Q: The target is the endoribonuclease VapD from Nostocales: MYAISFDMDIESLKQSYGDPYNNAYGEIKKVLSSHGFTRQQGSVYFGNESVNAVTCVLAVQDLSRRLPWFPVSVRDIRMLRIEENNDLLPAVQANLPNP

The starting nanobody, numbered sequentially along its chain, is: EVKLVESGGGLVQPGGSLRLSCAASGSSISILEAGWYRQTPGKQRDLVADITITGKTLYGDSVKGRFTISRDNTKNTVYLQMNSLKPEDTAVYYCYGFLRGRGLYWGQGTQVTVSS

Predicted structure:
């Protein structure tokens, strides 16, 4: 499974996109969703089972093409291949003694 | 200079077989993921097959059970064995490779024609 994780420079986003700058994340969501990605939390998107490395590169290129403010505002963006995705909520609730 | 060199296409009768090759050239090459897309005139390209560095594979629905992707890391080469070929498989086949520290590369394209 692939994920895309990104970090926006808020000052650049305010200048290039404007206010309210939070609306920019909705536009990113629309583009990534059209490429088979679903937002998991914050700026982390998981690809469906049909997503490969080409899909990730094309999705990021589509962000740059459709959203002129994205290239100047993105600070970092990564493609992550995930071998295992495991839920750690049970560990949060576990009754473990202090080391 | 990094490039992907494709070979193995051509004309084949329905029910026949072909093997495509895609070789990465350059120093210190590591293929993280590779595969093929195919394109017919006037249409978008479709995923044919994909293989990761751990050997996990993904196939397009129309080729499952007929095509097999494999890799030889000692030769930096990926292979597509195409069996039971149909006229619908006629297309230009483009290999791709996502190379560590280098990004995504495409081959020049290889014509495959399935016809009597």
């Amino acid at each position: 499974m692939y994920a895309i994780s990104f970090d926006m420079d808020i000052e650049s986003l305010k200048q290039s996109y404007g206010d309210p700058y939070n609306n920019a994340y909705g536009e990113i969501k629309k583009v990534l969703s059209s490429h088979g990605f679903t937002r998991q939390q914050g700026s982390v998107y998981f690809g469906n089972e049909s997503v490969n490395a080409v899909t990730c590169v094309l999705a990021v290129q589509d962000l740059s093409r459709r959203l002129p403010w994205f290239p100047v505002s993105v600070r970092d963006i990564r493609m992550l291949r995930i071998e295992e995705n495991n839920d750690l909520l049970p560990a949060v609730q576990a009754n473990l003694p202090n080391p | 200079e990094v490039k992907l060199v494709e070979s193995g296409g051509g004309l084949v009768q329905p029910g026949g077989s072909l093997r495509l090759s895609c070789a990465a050239s350059g120093s210190s090459i590591s293929i993280l993921e590779a595969g093929w897309y195919r394109q017919t005139p006037g249409k978008q390209r479709d995923l044919v097959a994909d293989i990761t560095i751990t050997g996990k594979t993904l196939y397009g629905d129309s080729v499952k059970g007929r095509f097999t992707i494999s890799r030889d890391n000692t030769k930096n080469t990926v292979y597509l064995q195409m069996n039971s070929l149909k006229p619908e498989d006629t297309a230009v086949y483009y290999c791709y490779g996502f190379l560590r520290g280098r990004g995504l590369y495409w081959g020049q394209g290889t014509q495959v024609t399935v016809s009597s």

A: All structures and binding changes here come from computational prediction, not laboratory measurement.

Q: What does L32V+T52Q do to the nanobody?

A: It is predicted to improve binding and becomes the baseline. In CDR1, Val32 gives up leucine's faint contact with target Arg81, while Gln52 in CDR2 just grazes target Tyr2 and Arg81. Elsewhere, binder Asp50, Lys56 and Leu58 lose a hydrogen bond, a salt bridge and packing, respectively, so the contacts don't explain the gain.

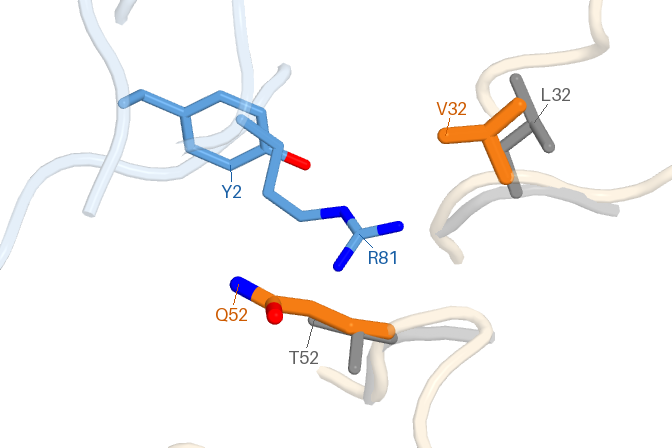
L32V+T52Q near target Tyr2 and Arg81, with old side chains gray, new ones orange and target residues blue. In every panel, a dashed line is a polar contact in that particular model; the text goes by what most predictions agree on, which may be fewer bonds.

Q: What about E33N+L104K?

A: Binding is far less likely, by the model, which finds no reliable pose. Glu33 in CDR1 packs against target Tyr2 and Ala53, hydrogen-bonding to the tyrosine and the alanine's backbone. Leu104 in CDR3 covers target Val54 and Val57. Asparagine may be too short, and lysine's charge may suit the valines poorly.

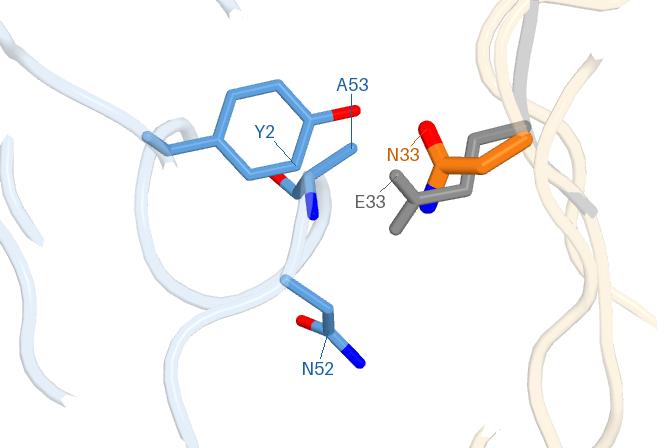
E33N, overlaid on the baseline pose, with target Tyr2, Asn52 and Ala53.

Q: And E33F+I53W?

A: This variant is predicted to be very harmful, with no convincing complex. Phenylalanine cannot make Glu33's hydrogen bonds, and tryptophan adds bulk in CDR2 where Ile53 only brushes target Arg81. Either could be responsible.

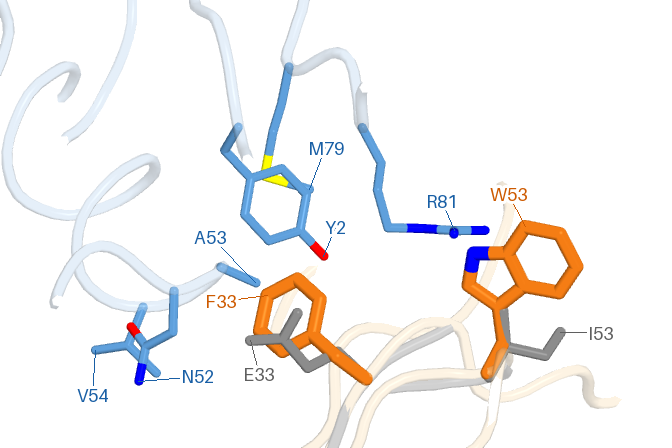
E33F+I53W, overlaid on the baseline pose, with target Tyr2, Ala53 and Arg81.

Q: How does D50E+L104I fare?

A: It is predicted to impair binding severely, leaving the pose uncertain. Both mutations are conservative, but glutamate lengthens a CDR2 residue lying just beside target Asn52, and isoleucine branches differently from the leucine against target Val54 and Val57. Shape may matter as much as chemical class.

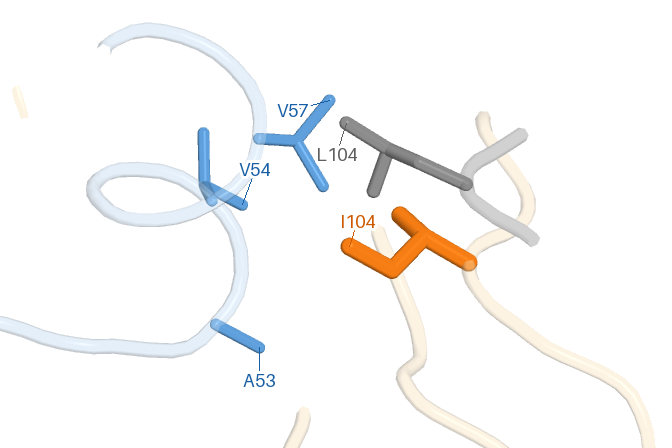
L104I beside target Ala53, Val54 and Val57.

Q: What happens with T54V+F98M?

A: The model makes binding less likely. In CDR2, binder Val54 keeps threonine's light contacts with target Arg81 and Glu83. In CDR3, Phe98 packs against target Ala53, Val57 and Met79, whereas methionine misses Val57. The broad ring probably covers this hydrophobic patch better.

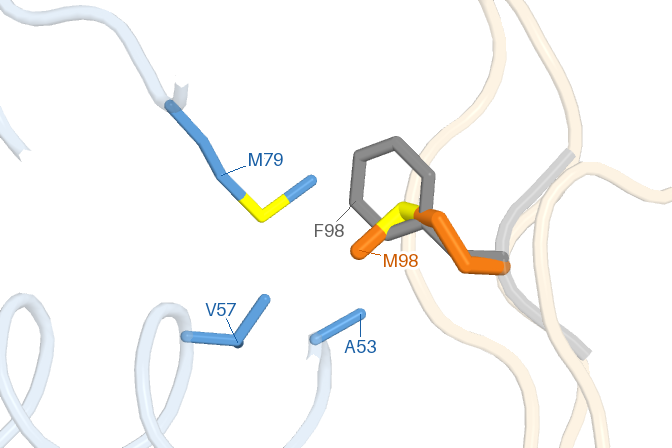
F98M with target Ala53, Val57 and Met79.

Q: What about E33Y+T54F+L58S?

A: These are predicted to be very harmful together, and no dependable pose emerges. Binder Thr54 is peripheral and Leu58, also in CDR2, has no steady target contact, which casts suspicion on replacing Glu33's carboxylate with a bulky ring.

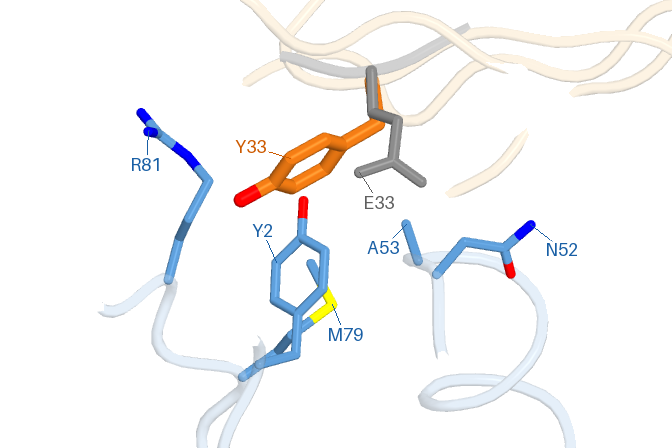
E33Y, overlaid on the baseline pose, near target Tyr2, Asn52 and Ala53.

Q: And E33M+D50H?

A: Binding becomes much less likely, and the model cannot place the nanobody confidently. Methionine has roughly glutamate's reach but is a poor hydrogen-bond partner for target Tyr2 and Ala53. Histidine may also crowd target Asn52.

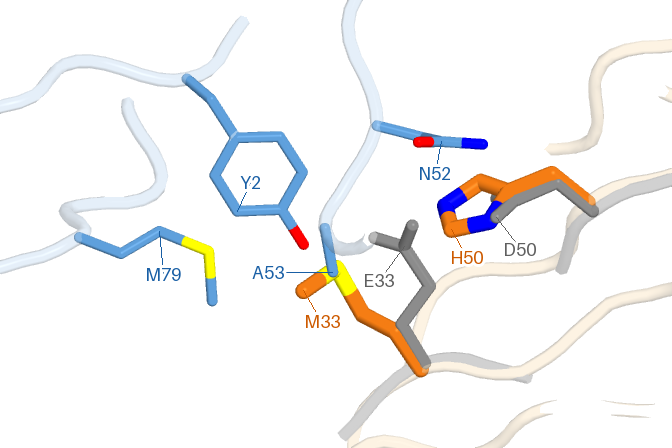
E33M+D50H, overlaid on the baseline pose, with target Tyr2, Asn52 and Ala53.

Q: What does T54V+Y96L+L104F do?

A: It is predicted to impair binding sharply, with no trustworthy pose. Besides changing the peripheral binder Thr54, it reshapes Tyr96 and Leu104, CDR3 residues that both rest on target Val54. Staying hydrophobic there does not appear sufficient.

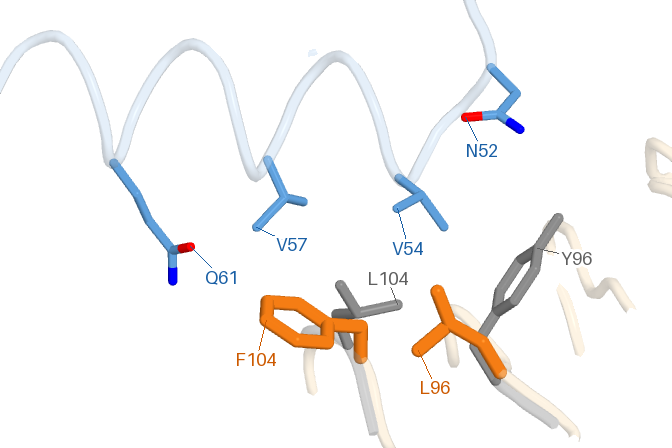
Y96L+L104F around target Asn52, Val54 and Val57.

Q: How about E33S+Y96L?

A: The pair is predicted to be very harmful, leaving the binding mode unresolved. Serine is probably too short for Glu33's hydrogen bonds, and leucine removes the ring lying against target Val54.

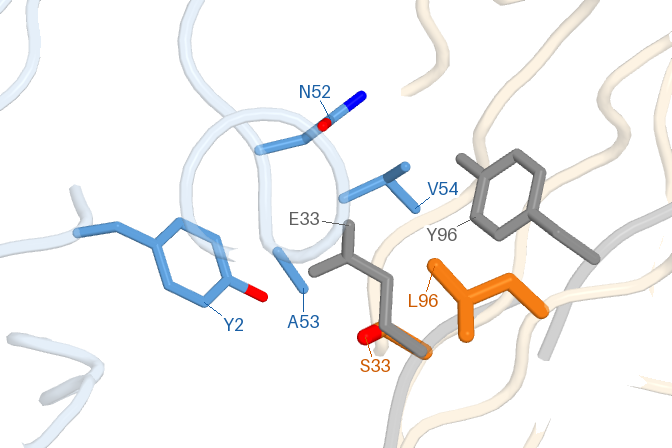
E33S+Y96L with target Tyr2, Ala53 and Val54.

Q: And D50Y+Y96W?

A: By the model, this variant is far less likely to bind. Both new rings pack against target Asn52, which Asp50 only grazes, and Trp96 retains tyrosine's contact with target Val54. The added packing doesn't explain the drop, though the asparagine may prefer polar partners to extra bulk.

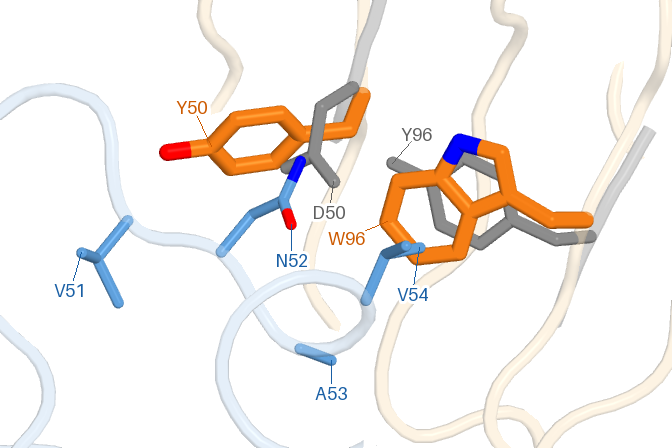
D50Y+Y96W beside target Asn52 and Val54.

Q: What comes of A34M+T54Y+L58R?

A: The combination is predicted to be helpful and becomes the baseline. Unlike the disengaged leucine, Arg58 hydrogen-bonds to the backbone of target Glu49 and Val51, and binder Asp50 regains its hydrogen bond to target Asn52. Met34 in CDR1, like alanine, has no steady target contact, while Tyr54 brushes target Arg81 but no longer Glu83. The polar contacts may help, although no mutation is isolated.

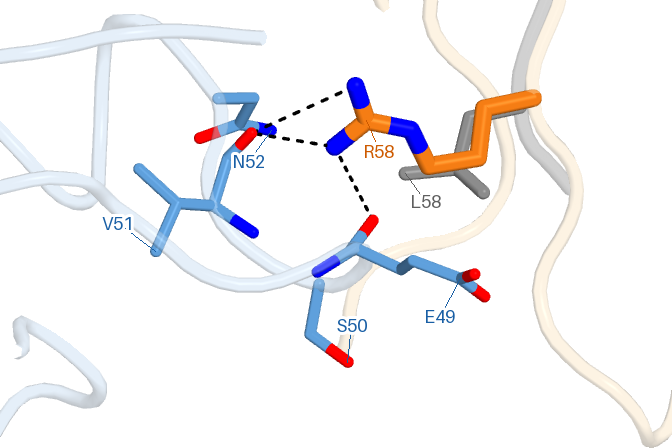
L58R alongside target Glu49, Ser50, Val51 and Asn52.

Q: What about E33Y+R58K?

A: It is predicted to impair binding greatly, with no reliable pose. Lysine keeps Arg58's charge but may not reproduce its backbone hydrogen bonds. Tyrosine again displaces Glu33, which now also packs against target Asn52, and that loss is the likelier cause.

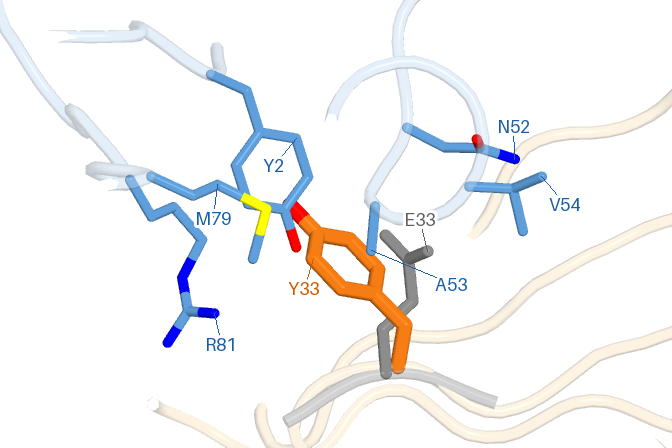
E33Y, overlaid on the baseline pose, with target Tyr2, Asn52 and Ala53.

Q: And V32E+I53E?

A: This is predicted to be harmless but no real help, so the baseline stays. Where Val32 merely skims target Tyr2 and Arg81, Glu32 packs against Arg81 and forms a salt bridge. Binder Glu53 loses isoleucine's faint touch on that arginine. Water may blunt the salt bridge's value, or the mutations may offset each other.

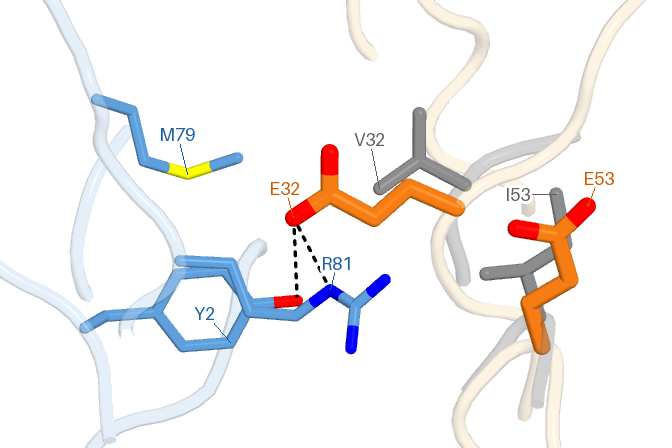
V32E+I53E near target Tyr2, Met79 and Arg81.

Q: How does Q52T+R58Q fare?

A: The model finds it more likely to bind, making it the baseline. The restored Thr52 grazes target Tyr2 and Arg81 as glutamine did. Gln58 trades arginine's backbone hydrogen bonds for packing on target Ser50, and binder Tyr96 loses a hydrogen bond to target Asn52. The contacts don't explain the gain, but arginine's bonds seem dispensable.

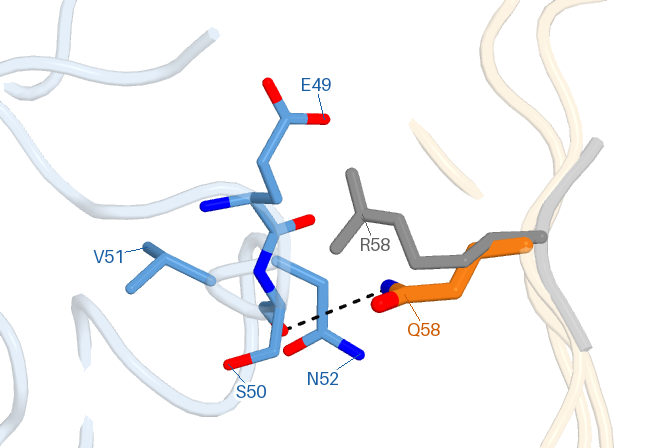
R58Q beside target Glu49, Ser50, Val51 and Asn52.

Q: What does F98P+L104M do?

A: It is predicted to be very harmful, and the pose becomes uncertain. Proline removes the ring covering target Ala53, Val57 and Met79 and may distort CDR3. Flexible methionine may also fit the target's valines less snugly than Leu104.

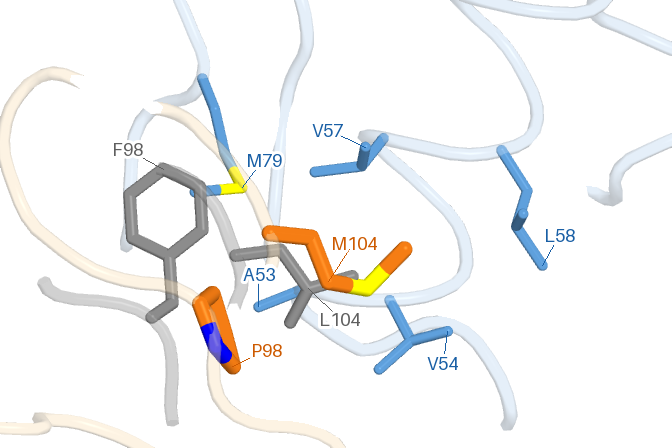
F98P+L104M with target Ala53, Val54, Val57 and Met79.

Q: And E33D+L104A?

A: Binding is much less likely, by the model, with no convincing complex. Aspartate keeps the charge but may fall short of target Tyr2 and Ala53, while alanine removes most of the side chain covering target Val54 and Val57.

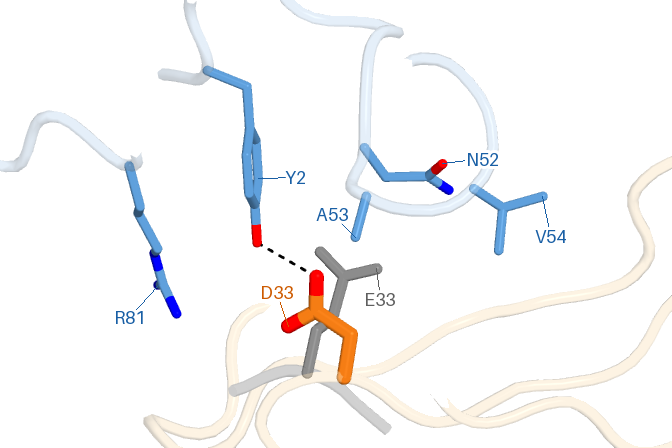
E33D near target Tyr2, Asn52 and Ala53.

Q: What about Y96D+F98L?

A: These are predicted to impair binding heavily, leaving no dependable pose. Aspartate puts a charge where tyrosine meets the nonpolar target Val54, and leucine offers less surface than Phe98 to the neighboring patch.

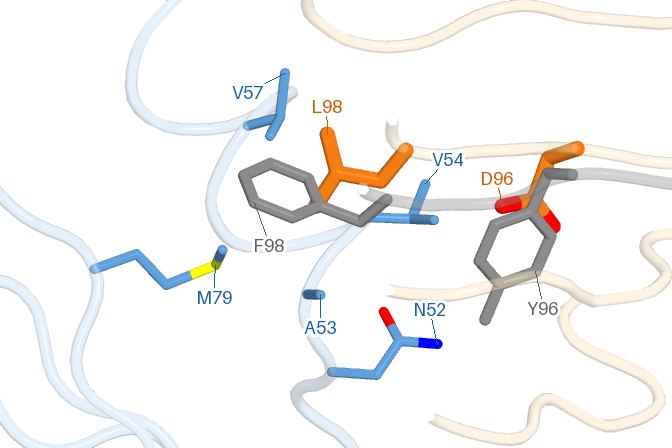
Y96D+F98L with target Ala53, Val54, Val57 and Met79.

Q: How about D50E+Y96V+F98I?

A: The variant is far less likely to bind, and the model settles on no clear pose. Longer glutamate may upset Asp50's hydrogen bond to target Asn52, while smaller, branched residues replace the rings against target Ala53, Val54, Val57 and Met79.

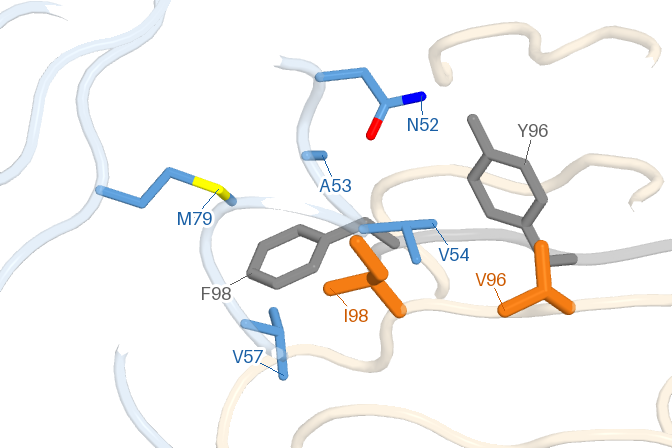
Y96V+F98I near target Ala53, Val54, Val57 and Met79.

Q: And V32K+Y96F+F98L?

A: It is predicted to be very harmful, with the pose unresolved. Val32 only brushes target Tyr2, but lysine may be repelled by nearby target Arg81. Phe96 keeps the ring while dropping the hydroxyl, and Leu98 again shrinks the hydrophobic cover. Their effects cannot be separated.

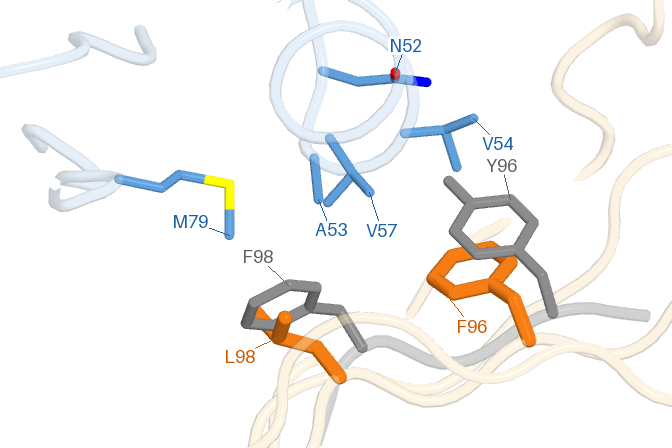
Y96F+F98L with target Asn52, Val54, Val57 and Met79.

Q: Which design comes out best?

A: The one carrying L32V+A34M+T54Y+L58Q relative to the start. It is predicted to be far more likely to bind than the starting nanobody, with a confidently modelled interface: EVKLVESGGGLVQPGGSLRLSCAASGSSISIVEMGWYRQTPGKQRDLVADITIYGKTQYGDSVKGRFTISRDNTKNTVYLQMNSLKPEDTAVYYCYGFLRGRGLYWGQGTQVTVSS

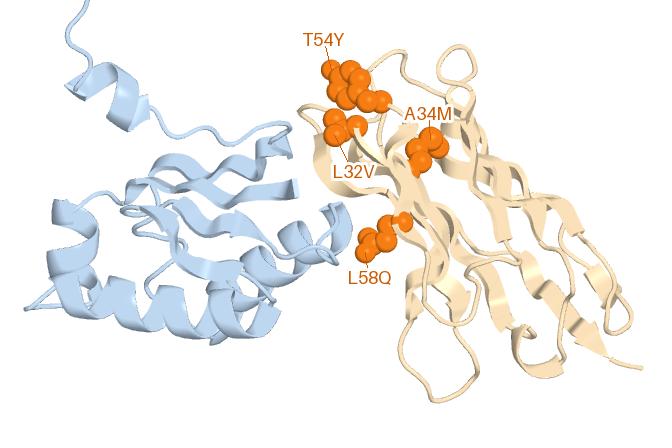
The final complex, with the target pale blue, the binder pale orange and side chains differing from the start as orange spheres.

Q: What does this target want from a binder?

A: The predictions favor close hydrophobic cover over the target's helical Ala53, Val54 and Val57 and its strand residue Met79. Binder Tyr96, Phe98 and Leu104 supply it, helped by framework Tyr37 and Trp106. They also favor precisely placed polar groups: binder Glu33 hydrogen-bonding to target Tyr2 and the Ala53 backbone, and binder Tyr37 and Asp50 to target Asn52.

Avoid resizing or repolarizing binder positions 33, 50, 96, 98 and 104. Every variant altering them is predicted to impair binding, although each carries other mutations too. The modelled gains come from combinations at binder positions 32, 34, 52, 54 and 58, outside that core, and an extra salt bridge or more packing does not guarantee a better prediction.